# A minibinder against a Bacillaceae acetyltransferase

One lysine stands out on the target, an acetyltransferase from Bacillaceae: its backbone pairs with the starting minibinder, while its side chain offers both a packing surface and a positive charge.

Target sequence: MIQRQDDARELIRRKVVDYNVEQLSKHVKTPLEKVAFVIEEEGELVGGVSGTMFWQHLHLDFLWVAENKRGNQYGKKLLKKIENLAEKKACNLILLDTFSFQAPGFYLRQGYEICGKVDNHPQGHTQYFFQKRLT

Starting binder: VNLPLTLSSVKEGEVEVTAAKEDDPEIRGSVLKKKFWKIKEVKDFSSGEILTVAVADVIRTYKSGETEDLAGMFFFDKDGKIVDYTVSN

Structure prediction before any mutation:
């Protein structure tokens, strides 16, 4: 019997994670790390980048720069910072997705390569999947 | 998609492309730079098709005379016909 049970989400996640641990060799199973770097000016947050590392890869979760601070290379500086951490942690791959209404051109200029896209998601827009191989 | 751009024209040299209409009335136009620095295959998850993507620098010009450096992705089907594109920072 199939039933809706929204509070089972964490249990299901754990079941899948336990299976993944069973399938993967020890050197691939690098520790899960959630990381972030921020820029503050005069006590105010003006930019930040966050990501999640495991399996010798970094998933770039969010990159943000305050509108009045754009054009000051903060996005590039933040991205380089988290990329350097990923390299230090022996990651060999960075993955992210971004949307047509965001700034996909930024990642193209930073050496990311498109590896897939989904049209009309969200409606009227496109989702792009990018990768960057490290060393 | 209605651009006079084919995969063959991209490989042969510089082409002029007017970027998609902008809501900013101060934008005069956009021009592809001569050099395409990346051509590769990519999967369109919506159709399941493999497309060819060309990546190039794009210069946006404002009526003030100021310019902005952008990047463009131009997607071509198996026949070399353009089917989609994006230009952004």
């Amino acid at each position: 019997m199939i039933q809706r049970q929204d509070d089972a989400r964490e249990l299901i996640r754990r079941k899948v994670v336990d299976y993944n641990v069973e399938q993967l060799s020890k050197h691939v199973k690098t520790p899960l790390e959630k990381v972030a770097f921020v820029i503050e000016e005069e006590g105010e947050l003006v930019g930040g980048v966050s990501g999640t590392m495991f399996w010798q890869h970094l998933h770039l979760d969010f990159l943000w720069v305050a509108e009045n601070k754009r054009g000051n290379q903060y996005g590039k500086k933040l991205l380089k910072k988290i990329e350097n951490l990923a390299e230090k942690k022996a990651c060999n791959l960075i993955l992210l997705d971004t949307f047509s209404f965001q700034a996909p051109g930024f990642y193209l200029r930073q050496g990311y390569e498109i590896c897939g896209k989904v049209d009309n998601h969200p409606q009227g827009h496109t989702q792009y999947f990018f990768q960057k191989r490290l060393t | 998609v209605n651009l006079p751009l084919t995969l063959s024209s991209v490989k042969e040299g510089e082409v002029e492309v007017t970027a998609a209409k902008e809501d900013d009335p101060e934008i005069r136009g956009s021009v592809l730079k001569k050099k395409f620095w990346k051509i590769k295959e990519v999967k369109d998850f919506s159709s399941g098709e493999i497309l060819t993507v060309a990546v190039a620098d794009v210069i946006r010009t404002y009526k003030s005379g100021e310019t902005e450096d952008l990047a463009g992705m131009f997607f071509f089907d198996k026949d070399g016909k353009i089917v989609d594109y994006t230009v952004s920072n």

All structures and binding outcomes here are computed predictions, not measurements.

That lysine, K117, lies on a target strand running from E113 to D119. The 89-residue binder covers this strand, nearby Y128 and a helix spanning P104 to R109; residues numbered 100 or above are always the target's. Each step is compared with the working design, the best so far.

## The target strand and helix

Step 1 makes the replacement D44N in binder strand 2. The aspartate forms a salt bridge with target K117 but sits close to the like-charged D119. The variant comes out ahead in the prediction and becomes the working design. N44 still rests against K117 and now hydrogen-bonds to D119, suggesting that relief of repulsion outweighs the lost salt bridge.

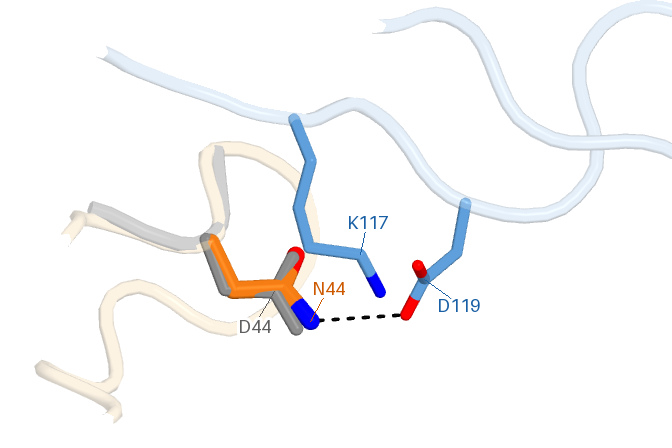
D44N beside target K117 and D119, with the old side chain gray, the new one orange and target residues blue. These views use one predicted model apiece and draw its polar contacts as dashes; the text goes by what most predictions agree on, which may be fewer bonds.

Step 2 combines K43Q with A71Y. K43 pairs with target K117 through the backbone, and A71, in strand 4, meets G105 and L108 on the helix. The calculation disfavors the pair. Q43 keeps the backbone bond, while Y71 touches L108 and R109 but leaves G105. A rigid ring may fit poorly here, although K43Q could also contribute.

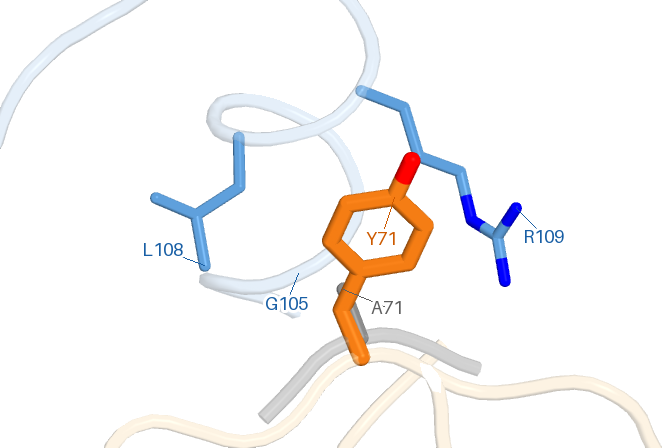
A71Y with target G105, L108 and R109.

Step 3 introduces L70W, F75Q and T86W in strands 4 and 5. L70 grazes target R109, F75 lies against I114, K117 and Y128, and T86 touches Y128. This variant falls far behind in the prediction. No reliable bound arrangement emerges, so lost nonpolar packing at 75 and crowding by tryptophan are only possible causes.

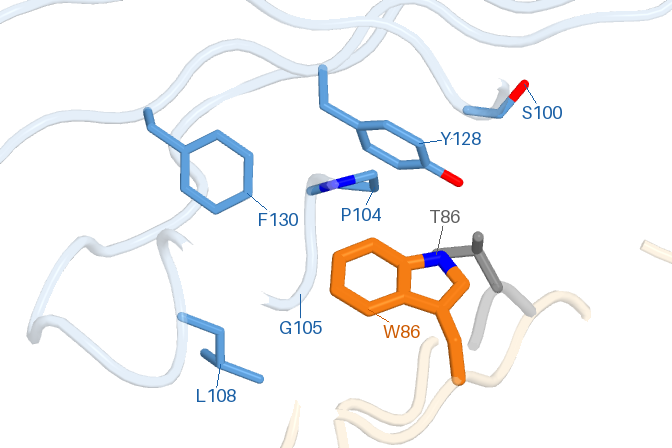
T86W amid target residues including P104, Y128 and F130.

Step 4 brings together K43A, A71T and S88Y. K43 bonds to the target's K117 backbone, A71 meets G105 and L108, and S88, in strand 5, touches P104 and hydrogen-bonds to the G105 backbone. The set is computed to be unfavorable. A43 retains its backbone bond, and new hydrogen bonds join T71 to R109 and Y88 to Y128. These may not repay the losses, which include the serine's bond and the packing of binder M73 against F130 and F75 against Y128.

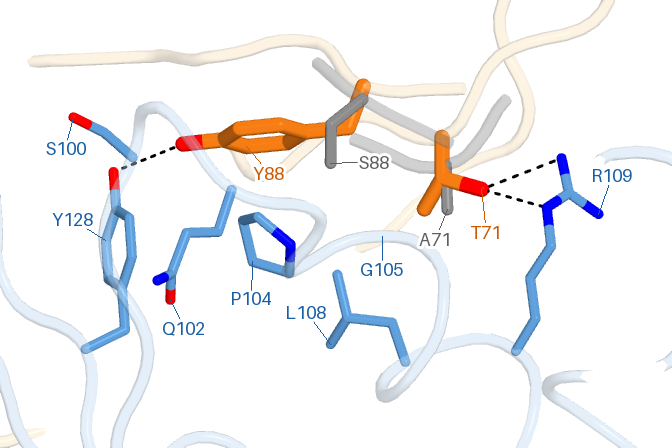
S88Y and A71T near target P104, G105, L108, R109 and Y128.

Step 5 tests W37M, D84L and N89Y. W37, in strand 2, contacts target L108; D84, in strand 5, forms a salt bridge with K117; and terminal N89 makes backbone bonds with G105 and F106. The calculation strongly disfavors the combination. The binder cannot be placed with confidence, leaving removal of the salt bridge as a plausible but unconfirmed reason.

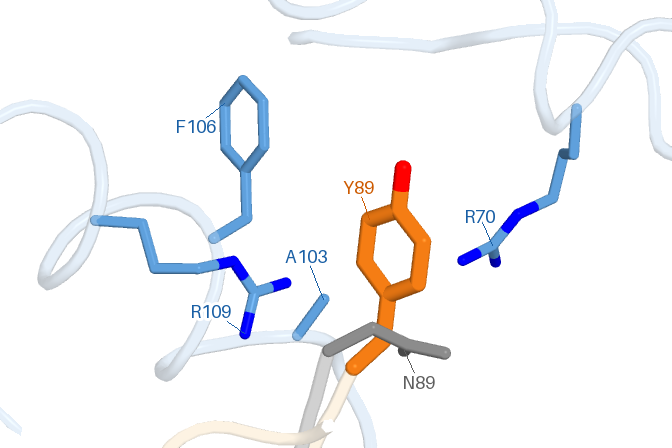
N89Y with target residues R70, A103, F106 and R109.

Step 6 pairs K38R with A71M. K38, in strand 2, forms a salt bridge with target E113, and A71 sits on G105 and L108. The prediction is essentially unchanged, and neither replacement is kept. R38 trades E113 for a hydrogen bond to the L108 backbone, while M71 keeps the alanine's contacts and adds R109. Gain and loss may cancel, and position 71 apparently has room for a flexible side chain.

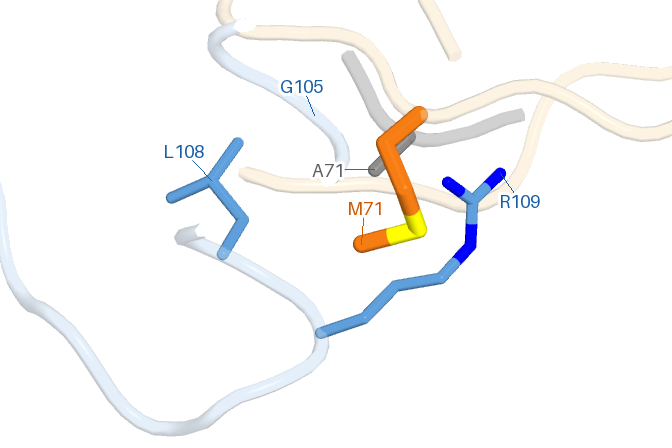
A71M facing target G105, L108 and R109.

## The binder's loop and chain end

Step 7 applies N44Q, F45D and L70F. N44 contacts target K117 and D119, and L70 brushes R109. F45, in the loop after strand 2, nestles against G116, K117, V118 and F129. The variant comes out behind in the prediction. Q44 still bonds to D119 and F70 remains marginal, but D45 touches only V118, and positions 43 and 45 lose their backbone bonds to K117. The phenyl ring probably helps hold that pairing in place.

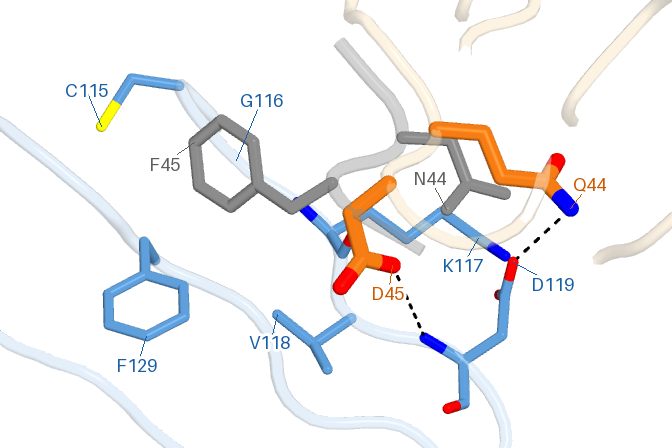
F45D and N44Q along target C115 to D119, with F129.

Step 8 makes V42A and N89F. V42, in strand 2, covers target I114, C115 and G116, while N89 bonds to the backbone of G105 and F106. The result is computed to be neutral, so the working design stands. A42 gives up G116, but binder K43 gains a backbone bond to C115. F89 preserves the backbone bonds, which suggests that its side chain matters little.

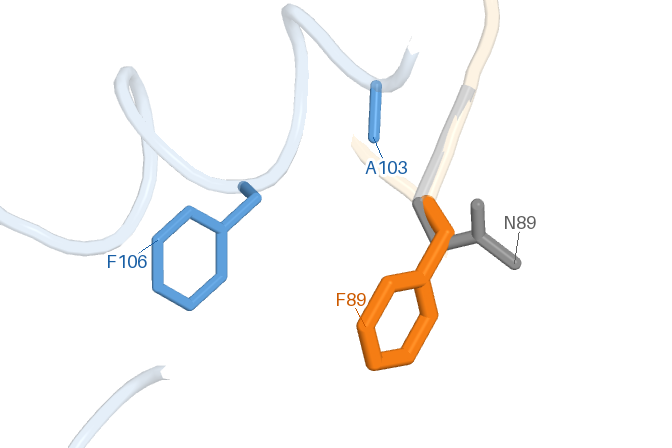
N89F beside target A103 and F106.

Step 9 consists of F45W, D69Y and F75Y. F45 lies on target G116 to V118 and F129, the D69 backbone in strand 4 bonds to R109, and F75 meets I114, K117 and Y128. Together they are computed to be highly unfavorable. No dependable pose is found. The phenylalanine sites may be too snug for larger rings, but no replacement can be singled out.

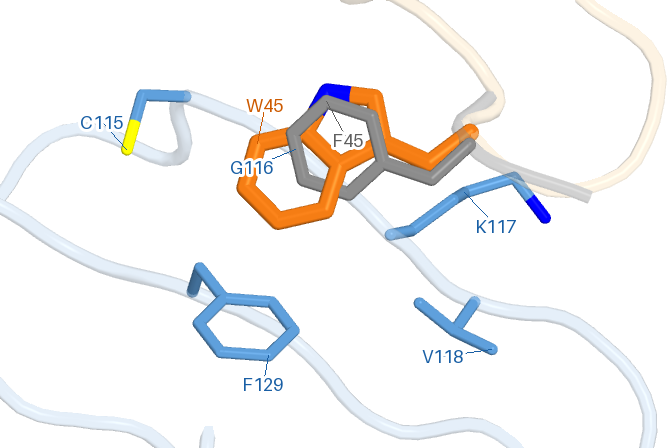
F45W with target C115 to V118 and F129.

## Around target Y128

Step 10 joins E49K to T86V. E49, in strand 3, has no lasting contact with the target, and T86 touches Y128. The calculation favors the pair, and both enter the working design. V86 reaches S100 and P104 as well as Y128, while K49 finds no steady partner and binder N89 loses its bond to G105. Exchanging a hydroxyl for a methyl plausibly suits the proline and tyrosine rings, though a charge effect from E49K cannot be excluded.

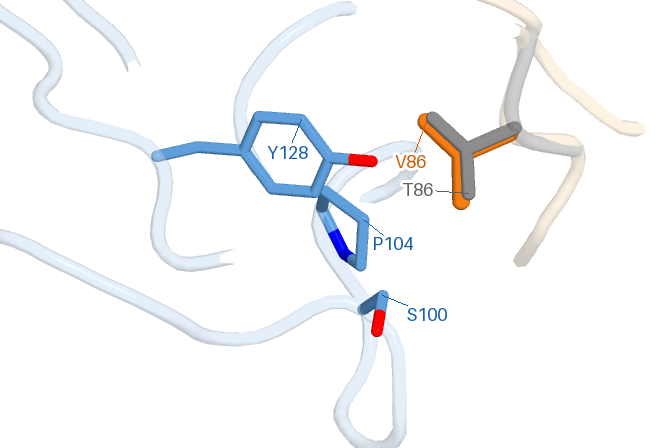
T86V among target S100, P104 and Y128.

Step 11 examines D84Y alone. The aspartate pairs with target K117 despite lying near D119. The replacement lands far behind in the prediction. Y84 hydrogen-bonds to T126 and Y128 and leans on the latter, but the salt bridge disappears and binder F75 loses Y128. Unlike position 44, this site appears to need its negative charge, perhaps because it supplies the remaining ionic partner for K117.

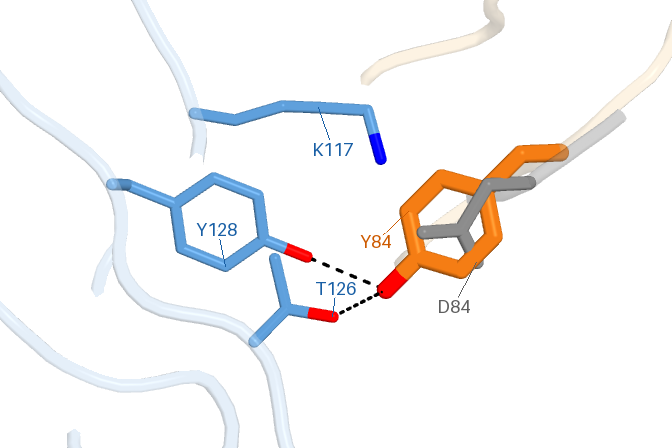
D84Y with target K117, T126 and Y128.

Step 12 is the single replacement S88D. The serine currently touches target A103 and P104 and bonds to the G105 backbone. Aspartate is disfavored by the calculation. It keeps those contacts, so the local picture offers no explanation. Elsewhere, the bonds from binder N89 to F106 and from D69 to R109 are lost, which may reflect a shift along the helix.

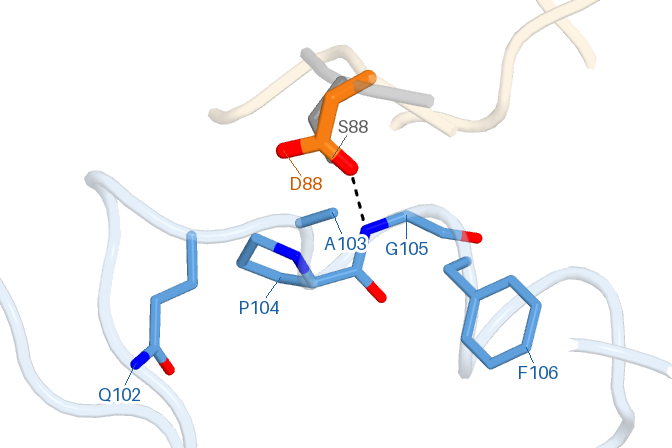
S88D beside target Q102 to F106.

## The periphery and the charged contacts

Step 13 places V31T in strand 2, where the valine makes no sustained target contact. The prediction stays level, and valine is retained. T31 likewise has no steady partner, the likely reason it makes so little difference.

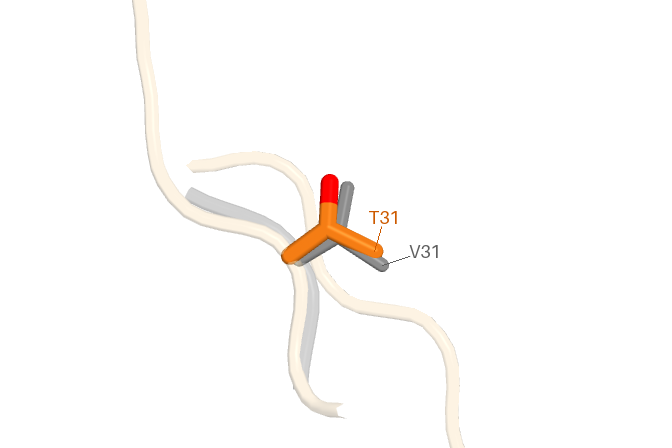
V31T, with no target residue near enough to draw.

Step 14 replaces loop lysines through K21D and K81N, and a strand 2 lysine through K34I. None consistently touches the target. The set is computed to be favorable and is carried into the working design. The new residues form no stable contacts either, and binder V86 loses S100, so contacts do not account for the gain. Lower positive charge or an effect on the binder's fold might contribute.

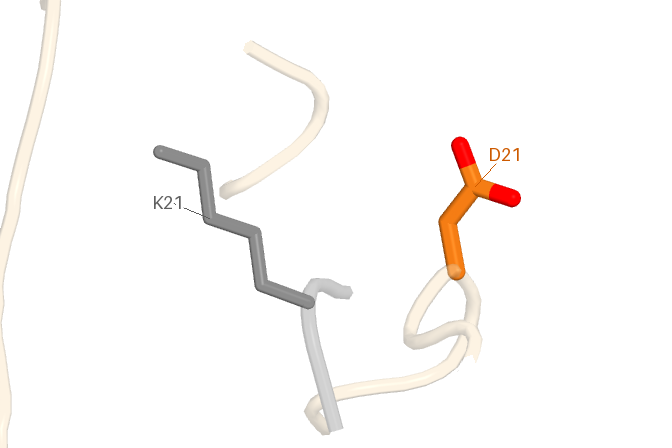
K21D, with the earlier binder overlaid on the new pose and no target residue within drawing range.

Step 15 combines K40L, D84K and S88V. K40, in strand 2, forms a salt bridge with target E113 and bonds to the I114 backbone, D84 pairs with K117, and S88 bonds to G105. The calculation disfavors this variant by a wide margin. L40 merely rests on E113, V88 only skims the helix, and K84 bonds to T126 but brings a positive charge close to K117. Repulsion and lost polar bonds probably add up.

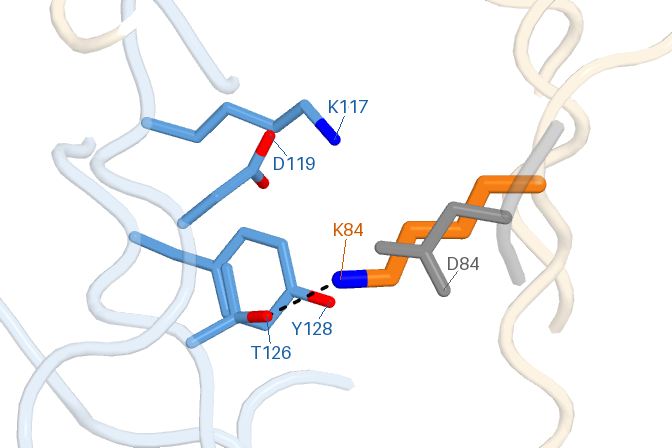
D84K with target K117, D119, T126 and Y128.

Step 16 makes W37R, at a tryptophan that now only brushes target L108. The variant comes out about even in the prediction and is not adopted. R37 has no persistent target contact, suggesting that this position contributes little to the interface.

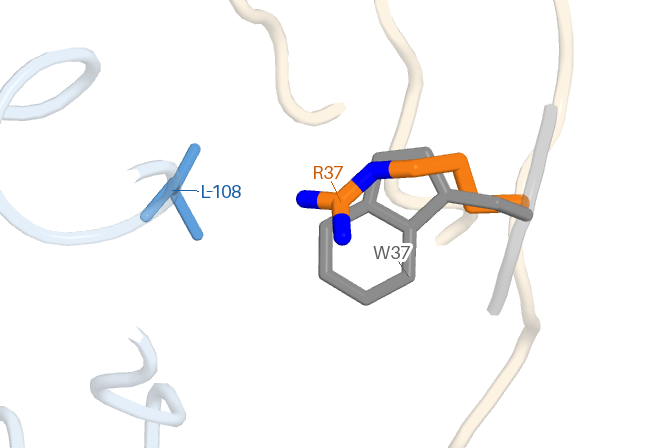
W37R near target L108.

## The interface as a whole

The best design overall is that of step 14, carrying K21D, K34I, D44N, E49K, K81N and T86V. It comes out far ahead of the start in predicted binding, with a confidently modelled interface.

Final binder: VNLPLTLSSVKEGEVEVTAADEDDPEIRGSVLKIKFWKIKEVKNFSSGKILTVAVADVIRTYKSGETEDLAGMFFFDKDGNIVDYVVSN

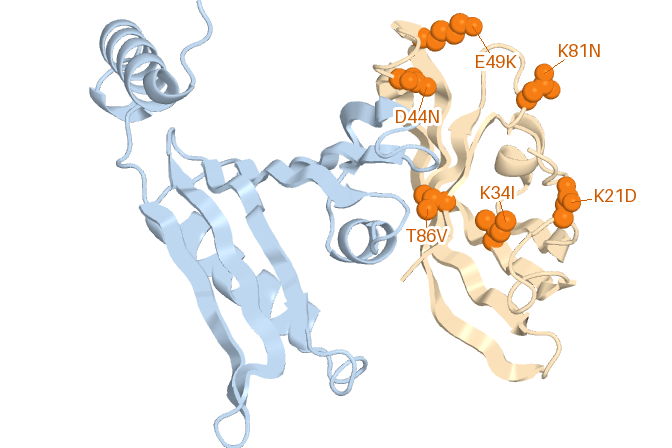
The final complex, with the target pale blue, the binder pale orange and side chains that differ from the start as orange spheres.

Along the target strand, the predictions favor backbone pairing with K117 through binder positions 43 and 45, an aspartate at 84 to meet that lysine, and a neutral asparagine at 44 beside D119. Nonpolar packing comes from binder F45 against V118 and F129, M73 and F75 against I114 and Y128, and V86 against P104 and Y128. A small, neutral serine at 88 suits the start of the helix, and lysines at 38 and 40 complement E113. Among these positions, only 44, 84 and 88 are tested singly, and M73 is never varied.

The calculations disfavor giving up the acid at 84 or adding one at 88. Less certainly, since these come from combined replacements, they argue against altering F45 or F75 and against aromatic side chains at 71, 86 or 88. Extra hydrogen bonds bring no predicted net benefit where they displace the D84 salt bridge or the packing around target Y128.